Engineer: How does a small helical protein grip a site where exposed strands mix greasy and polar side chains, with charged loops alongside? It has to cover the greasy ones without leaving buried polar groups short of partners. Our target is a GTP-binding protein from Candidatus Lokiarchaeota archaeon.

Target sequence: MEIKTPKIDLTFKMCIFGDSHVGKSTLINRYITAKFDHDLKSTLGAAILMKFIETETTRITLQIWDFGGENRFTSLLPSYAQGSSAAIFMCDISNHDSITNIDKWFLKFNEGLNNRDPKFPLIIVGGKLDLEEQRSFNKKDIETIFTVRKEFDYLECSSKTGENVNLLFKTIVDKVLIYRKIKPSIR

Starting minibinder: DRESRYKEALKIVEKMKKKLDKKDIEINDLGDAAQAKQLFKIYSNDPEKYKKAKKLYDKALDYVKEKLQ

Co-folded model of the target and the binder:
């Protein structure tokens, strides 16, 4: 006889930001496969996408706020940051310019964050790993210019091949769970 | 569990209706409204639930657009 245990409901808001043309929307669409609201992105500078994850003990909803990177919407990033559980900065390994503004992005995000904890969940993502032969930077280059936070996780992925896309989202979800002192999901 | 996700969407819709009636919608409420819409799309067999949630989302979006102008 099995005893039914109620699952815990969790909603994590995650903001993804970075310069235009780094492939953020392509990455998210590879992970989620759900359609997003194009009208919101053109009007308010962000798309909202959902991923529903279920484990034996938890029901997790990821609200993924894909910030479009256009300058005219930068003033809204603090508003989108409110209530966030995690931040994801995406850059393009084949384009060094894509990391040069990393401090500006995080400073703007942090303006809206109620939590200034240096352990706040974040991850830096080097996209377009399939373009390795055109690589223009590595993690050490990011460490040199990223001053907002000294310690951070860094992963590289390819939306084209699928490499590390699921690992990326598993990693950041696990960081949020650990930050909230909830046991990470296994597999 | 389809039933639990369906009930989650119902709760969000009730909260959103109250916030819209009070004109108490912020940008972050769009996340919850989008969540309810998507939950009904996936976990409801009644297409009217999705349509109503989409209308609520669209109303909330219009309100936020006006506030930002």

Analyst: All structures and binding effects here are computed, and no binder has been made or tested. In the starting model, the binder's first helix lies against target F52 and R59. The second crosses the strands bearing target I48, M50, T61 and Q63, and the third reaches target T43, L44 and L76.

Engineer: What happens if the binder takes S4G, Q35E and I42K?

Analyst: Predicted affinity is essentially unchanged, so the starting design remains the current lead. Glycine gives up most of serine's contact with target R59, and lysine lies against target F52 as isoleucine did. E35, in the second helix, keeps glutamine's packing on target M50 and T61 and its hydrogen bond to Q63, adding bonds to T11 and T61. Their shared length and polar tip may make the two interchangeable here.

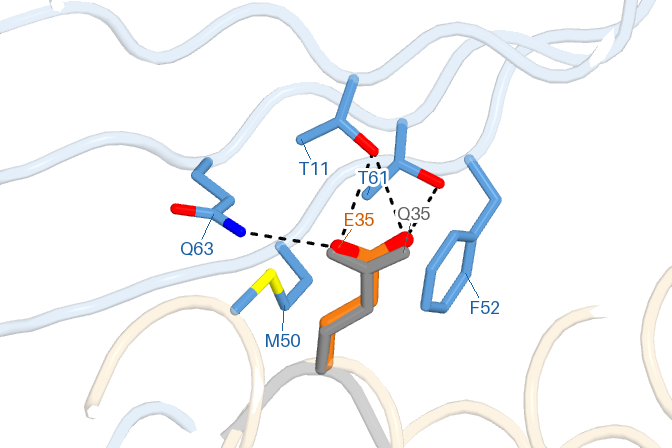
Q35E beside target T11, M50, T61 and Q63, with the old side chain gray, the new one orange and target residues blue. Each close-up shows one of several predicted models, with close polar atoms joined by dashes; the text goes by what most predictions agree on, which may be fewer bonds.

Engineer: And R5A, Q35N and L39H?

Analyst: That variant ranks far worse, and no reliable bound arrangement emerges. In the current lead, binder R5 lies on target F52 and R59 and hydrogen-bonds to T61 and the backbone of I53 and I60. Alanine can do little of that. Asparagine also shortens position 35, and histidine puts a polar ring where leucine met target F52. Any of these could contribute.

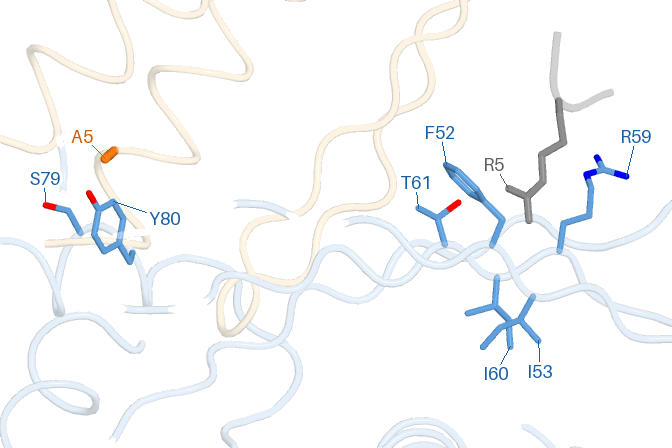
R5A laid onto the earlier design's pose, near target F52, I53, R59, I60 and T61.

Engineer: What about Q35L, L39M and L61I?

Analyst: They are predicted to weaken binding sharply. L35 packs against target M50, F52 and T61 but cannot hydrogen-bond to Q63. M39 still meets target F52, while position 61 moves from target L44 to L40. Binder R5 also loses its bonds to the target backbone. I suspect that extra greasy contact is a poor exchange for those polar links.

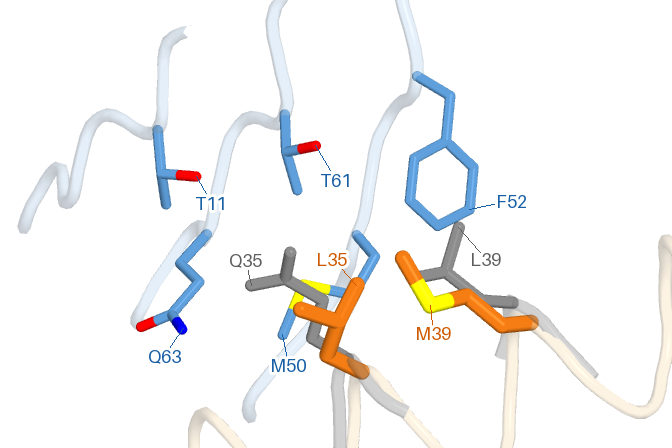
Q35L and L39M among target M50, F52, T61 and Q63.

Engineer: How do S4G, I27L and L68H fare?

Analyst: This variant ranks better and becomes the current lead. The contacts don't explain why, since all three positions touch less. G4 hardly reaches target R59, L27 keeps target S79 and Y80 but leaves W65, and H68 only grazes target L76. The one addition is a hydrogen bond from binder Q35 to target T11.

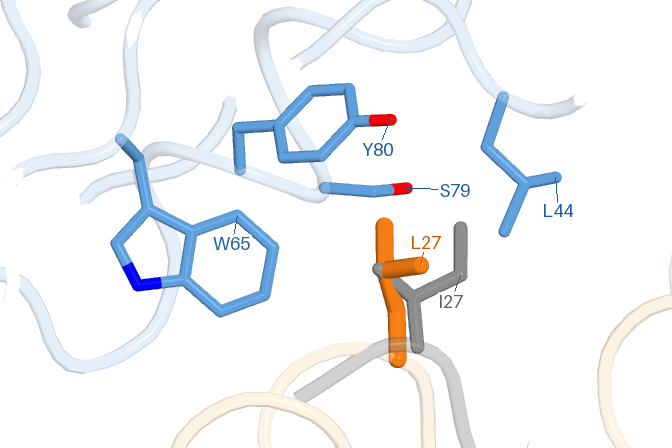
I27L near target W65, S79 and Y80.

Engineer: Suppose we add D1E, N28D and K65R.

Analyst: Predicted affinity falls. At the binder's tip, D1 has a salt bridge to target R59 and a backbone hydrogen bond to E54, and the longer glutamate loses both. D28 gains a salt bridge to target K13 in place of asparagine's hydrogen bonds to K13 and the Q82 backbone. R65 rests on target T43 as lysine did. The new charge pair apparently doesn't cover the losses.

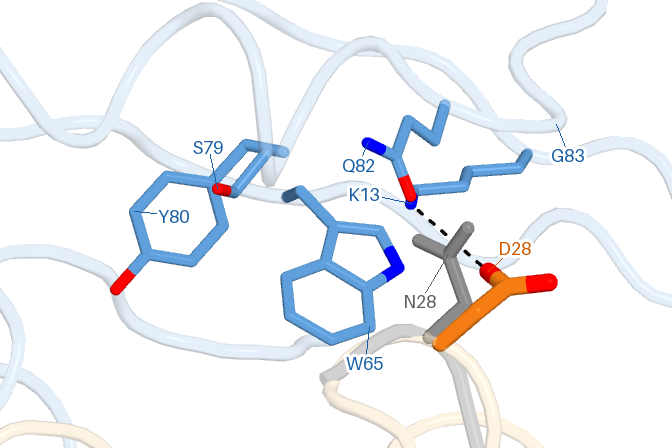
N28D beside target K13 and Q82.

Engineer: Where do L27Y, Q35A and Y57V leave us?

Analyst: With a variant that underperforms badly in silico. Y27 extends its packing to target L44, but A35 retains only target M50, losing hydrogen bonds to T11, T61 and Q63. V57 trades tyrosine's hydrogen bond to target D37 for contact with F36. Stripping position 35 of its polar tip is a plausible cause, though it isn't isolated.

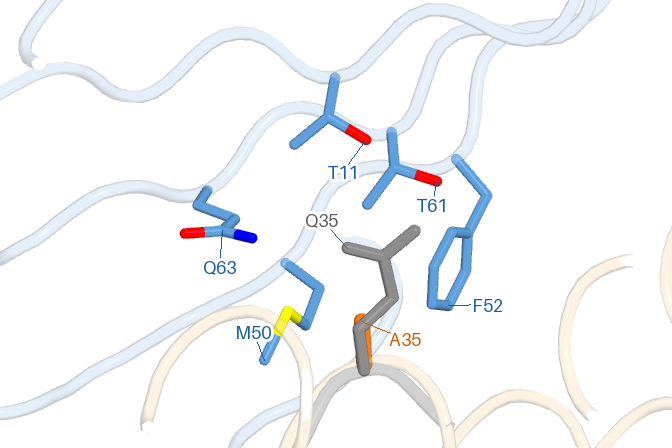
Q35A facing target T11, M50, T61 and Q63.

Engineer: What do R5W, K65E and H68L do?

Analyst: They are predicted to strengthen binding, and all three carry forward. W5 keeps arginine's packing on target F52 and R59, with a hydrogen bond to E54 replacing the earlier ones. A broad neutral ring may suit that spot better than a positive charge beside R59. E65 hydrogen-bonds to target T43, which lysine only rested on, and touches L44. The restored L68 regains target L76, and binder L27 now meets target W65.

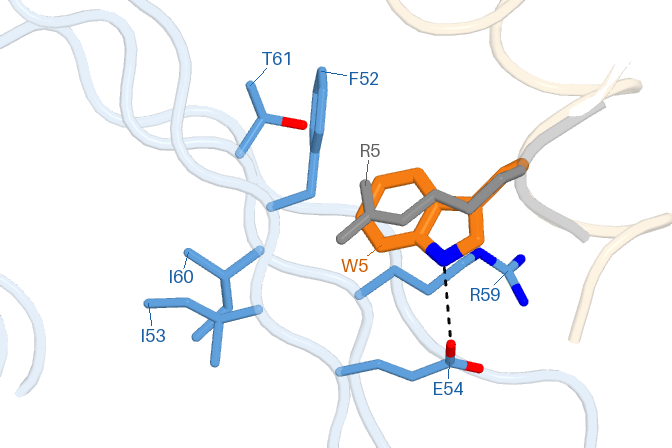
R5W against target F52, E54 and R59.

Engineer: Then W5Y, L27R and A34G?

Analyst: Predicted affinity drops steeply, with no dependable pose to inspect. Tyrosine offers a smaller ring to target F52 and R59. Arginine brings charge to where leucine sits against target W65, S79 and Y80. Alanine 34 makes little contact, but glycine could loosen the binder's second helix. All three explanations are conjecture.

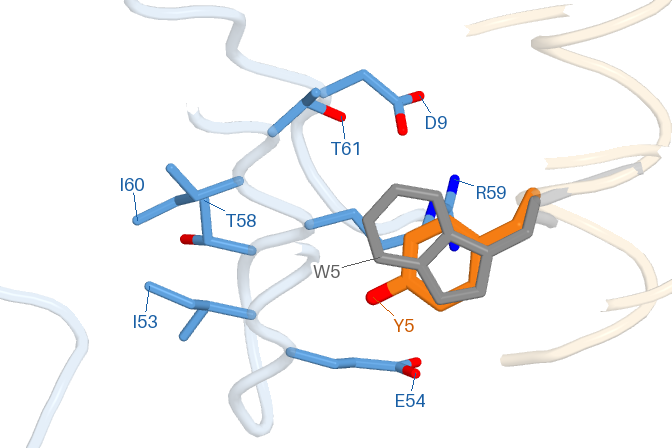
W5Y laid onto the earlier design's pose, near target I53, E54 and R59.

Engineer: How about L30V, K37Y and Y57K?

Analyst: The variant is predicted to bind more weakly. V30 packs on target L40, where leucine only brushed nearby residues, and K57 gains a salt bridge to target D37, where tyrosine did little. However, Y37 loses lysine's salt bridge to target D39 and finds no lasting partner, and binder I42 leaves target F36. Valine's weaker preference for helices may also matter.

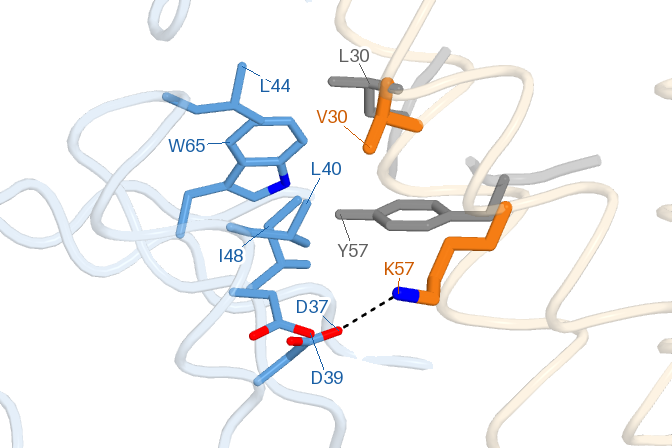
L30V and Y57K near target D37, D39 and L40.

Engineer: What comes of E8L, A34Q and L61E?

Analyst: This variant outperforms the current lead in silico and replaces it. L8 still touches target D9, without glutamate's like charge. Q34 reaches where alanine barely could, packing on target I48 and M50 and hydrogen-bonding to the D37 backbone. E61 leaves target L44 for L40 and K41, bonding to the K41 backbone, while binder D62 and E65 form salt bridges with that lysine. An acidic face on the third helix seems to suit this loop, though the credit can't be divided.

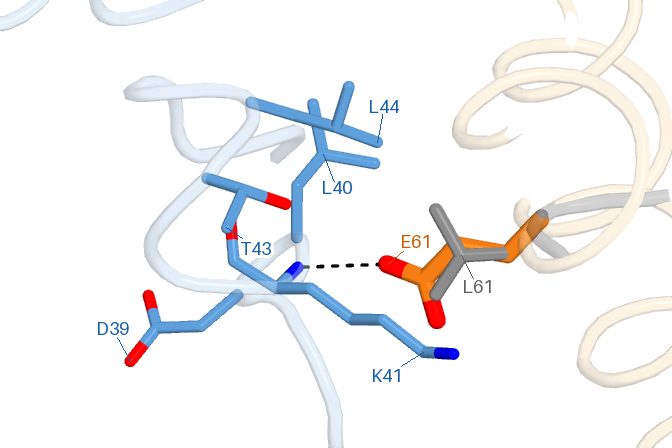
L61E beside target L40, K41 and L44.

Engineer: What if we make G4A, W5R and E61L?

Analyst: It ranks much worse. A4 gains contact with target R59. R5 still packs on target F52 and R59, but bonds to the I53 backbone instead of E54. L61 returns to target L44 and abandons L40 and K41. Two of these changes undo parts of earlier gains, which supports tryptophan and glutamate without separating their effects.

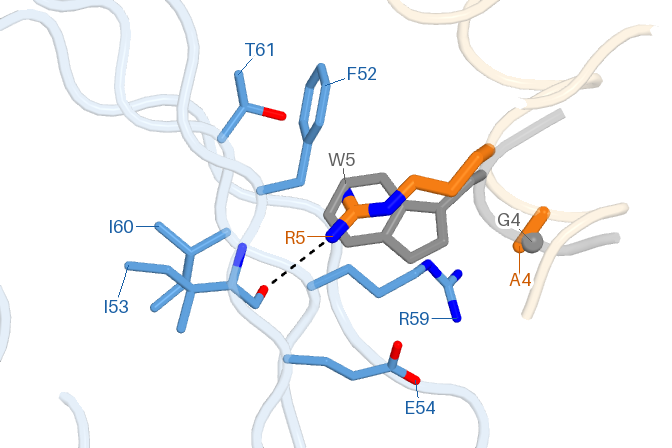
W5R and G4A near target F52, I53, E54 and R59.

Engineer: And D1Y, L8H and Y57L?

Analyst: Binding is predicted to be far weaker. Y1 loses aspartate's salt bridge to target R59 and its backbone bond to E54. H8 touches target D9 as leucine did, and position 57 goes from faint contact to nothing steady. The clearest loss is at position 1, echoing D1E, so a short acid may fit best there.

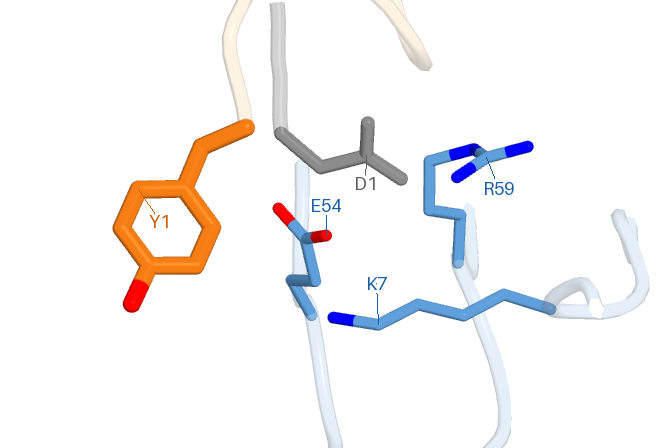
D1Y near target K7, E54 and R59.

Engineer: How does the binder take L8T, G31D and E61Q?

Analyst: Predicted affinity falls a long way, and the complex has no trustworthy pose. In the current lead, binder G31 comes close enough for its backbone to hydrogen-bond to target Q63, so aspartate may simply not fit. Q61 also removes a negative charge near target K41, and threonine is less suited to a helix than the leucine beside target D9.

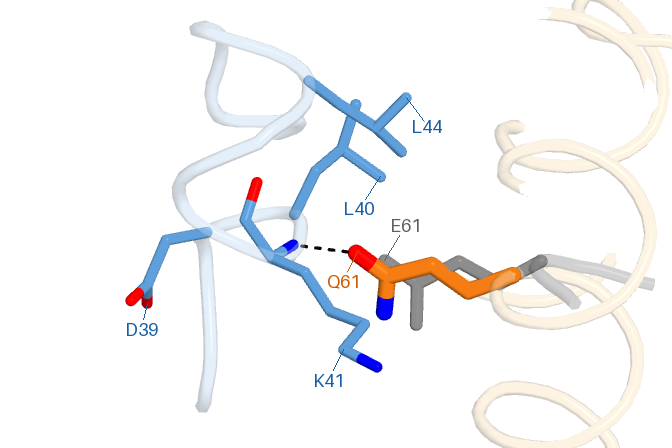
E61Q laid onto the earlier design's pose, near target L40 and K41.

Engineer: What about L27F, E61D and E65P?

Analyst: That combination ranks worse. F27 keeps leucine's contacts and adds target L44. But the shorter D61 loses target L40 and K41, and P65 loses the salt bridge to K41 and the hydrogen bond to T43. Binder D62 lets go of K41 too. Proline may distort the third helix, and the lost loop contacts could mask any benefit from phenylalanine.

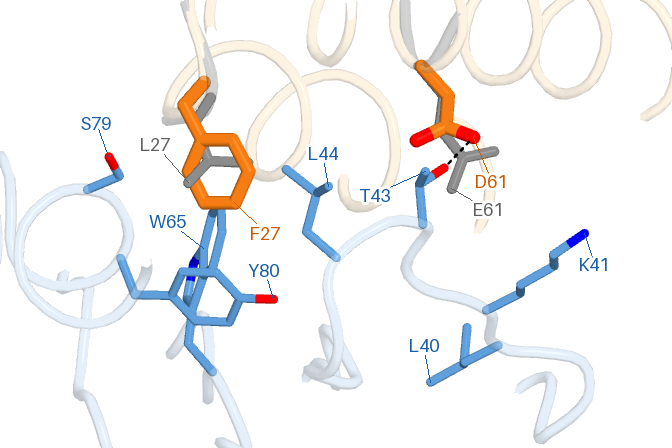
L27F and E61D with target L40, K41, L44, W65 and Y80.

Engineer: Suppose we make Q35L, K37Q and E61Y.

Analyst: The variant underperforms by a wide margin in silico, without settling into a credible pose. Leucine cannot supply glutamine's hydrogen bonds to target T61 and Q63. Q37 removes the charge that pairs with target D37 in the current lead, and Y61 puts a bulky neutral ring by target K41. Losing polar anchors in several places at once may be responsible.

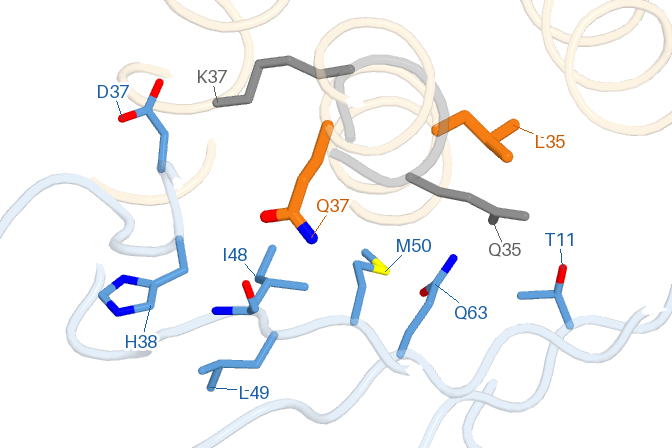
Q35L and K37Q laid onto the earlier design's pose, near target D37, M50 and Q63.

Engineer: How do L8R, L39M and E61D compare?

Analyst: They are predicted to weaken binding. R8 adds a salt bridge to target D9 and hydrogen bonds to T11 and the backbone of L10 and R59. M39 keeps leucine's contact with target F52. D61 touches target K41 and bonds to T43, but loses L40 and the K41 backbone bond, while binder E65 loses its links to both K41 and T43. Glutamate's extra reach may matter more than arginine's new bonds.

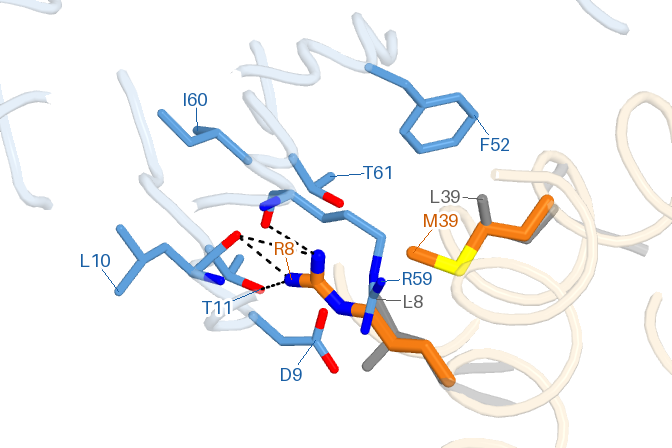
L8R and L39M near target D9, T11, F52 and R59.

Engineer: And K41Y, K54E and K59S?

Analyst: Predicted binding holds about level, so the current lead stays. Binder Y41 lies against target F36 just as lysine did. Position 54 loses only a glancing contact with target D37, and position 59 has no steady partner either way. These look like tolerant positions at or beyond the rim.

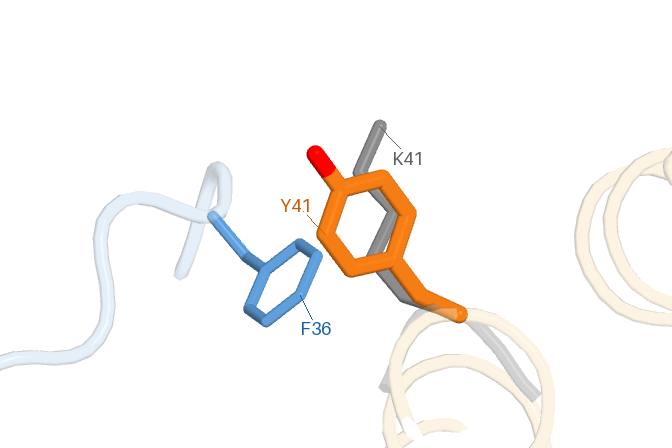
K41Y next to target F36.

Engineer: What happens with N28D, E61L and E65K?

Analyst: The variant is predicted to bind more weakly. D28 again turns a hydrogen bond with target K13 into a salt bridge. L61 keeps target L40 but loses K41, and K65 merely rests on target T43, bringing positive charge near K41. Binder D62 loses its salt bridge as well. Dismantling the acidic cluster is a likely explanation.

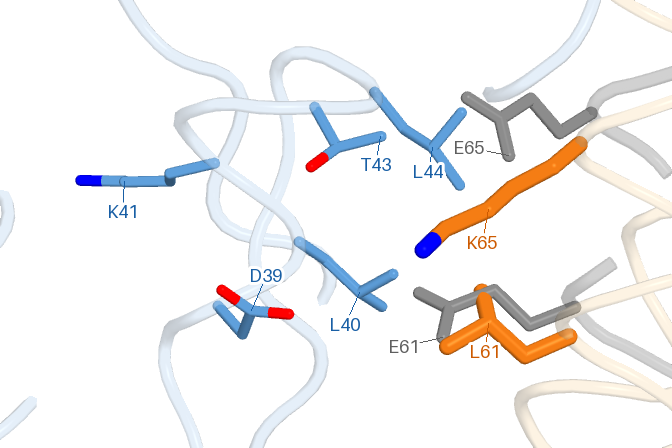
E61L and E65K beside target L40, K41 and T43.

Engineer: Which design comes out best overall?

Analyst: The current lead, which carries S4G, R5W, E8L, I27L, A34Q, L61E and K65E, with position 68 back at leucine. It ranks far better than the start, and its interface is predicted with confidence.

Final minibinder: DREGWYKLALKIVEKMKKKLDKKDIELNDLGDAQQAKQLFKIYSNDPEKYKKAKKLYDKAEDYVEEKLQ

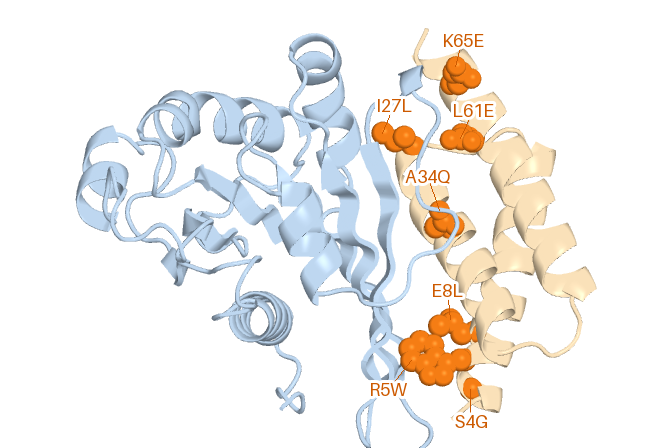
The whole final complex, with the target pale blue, the binder pale orange and side chains that differ from the start as orange spheres.

Engineer: So what does this target want from a binder?

Analyst: The changes came in groups, so each preference is an inference. On the central strands, the predictions favor a long polar side chain at binder position 35, glutamine or perhaps glutamate, that covers target M50 and hydrogen-bonds to T61 and Q63. Around it they favor glycine at 31, glutamine at 34, and leucine at 39 against target F52.

On one flank, they favor tryptophan at binder position 5 over target F52 and R59, aspartate at 1 to pair with R59, and leucine at 8 beside target D9. Elsewhere, binder L27 covers target W65 and Y80, and binder K37 meets the acidic loop around target D37. The third helix does best with glutamates at 61 and 65 and aspartate at 62, gathered around target K41.

The predictions argue against shortening position 35 or making it greasy, crowding 31, shortening or neutralizing 61, and putting proline or positive charge at 65. They also discourage adding a salt bridge or a larger ring while giving up the polar links that already hold the interface together.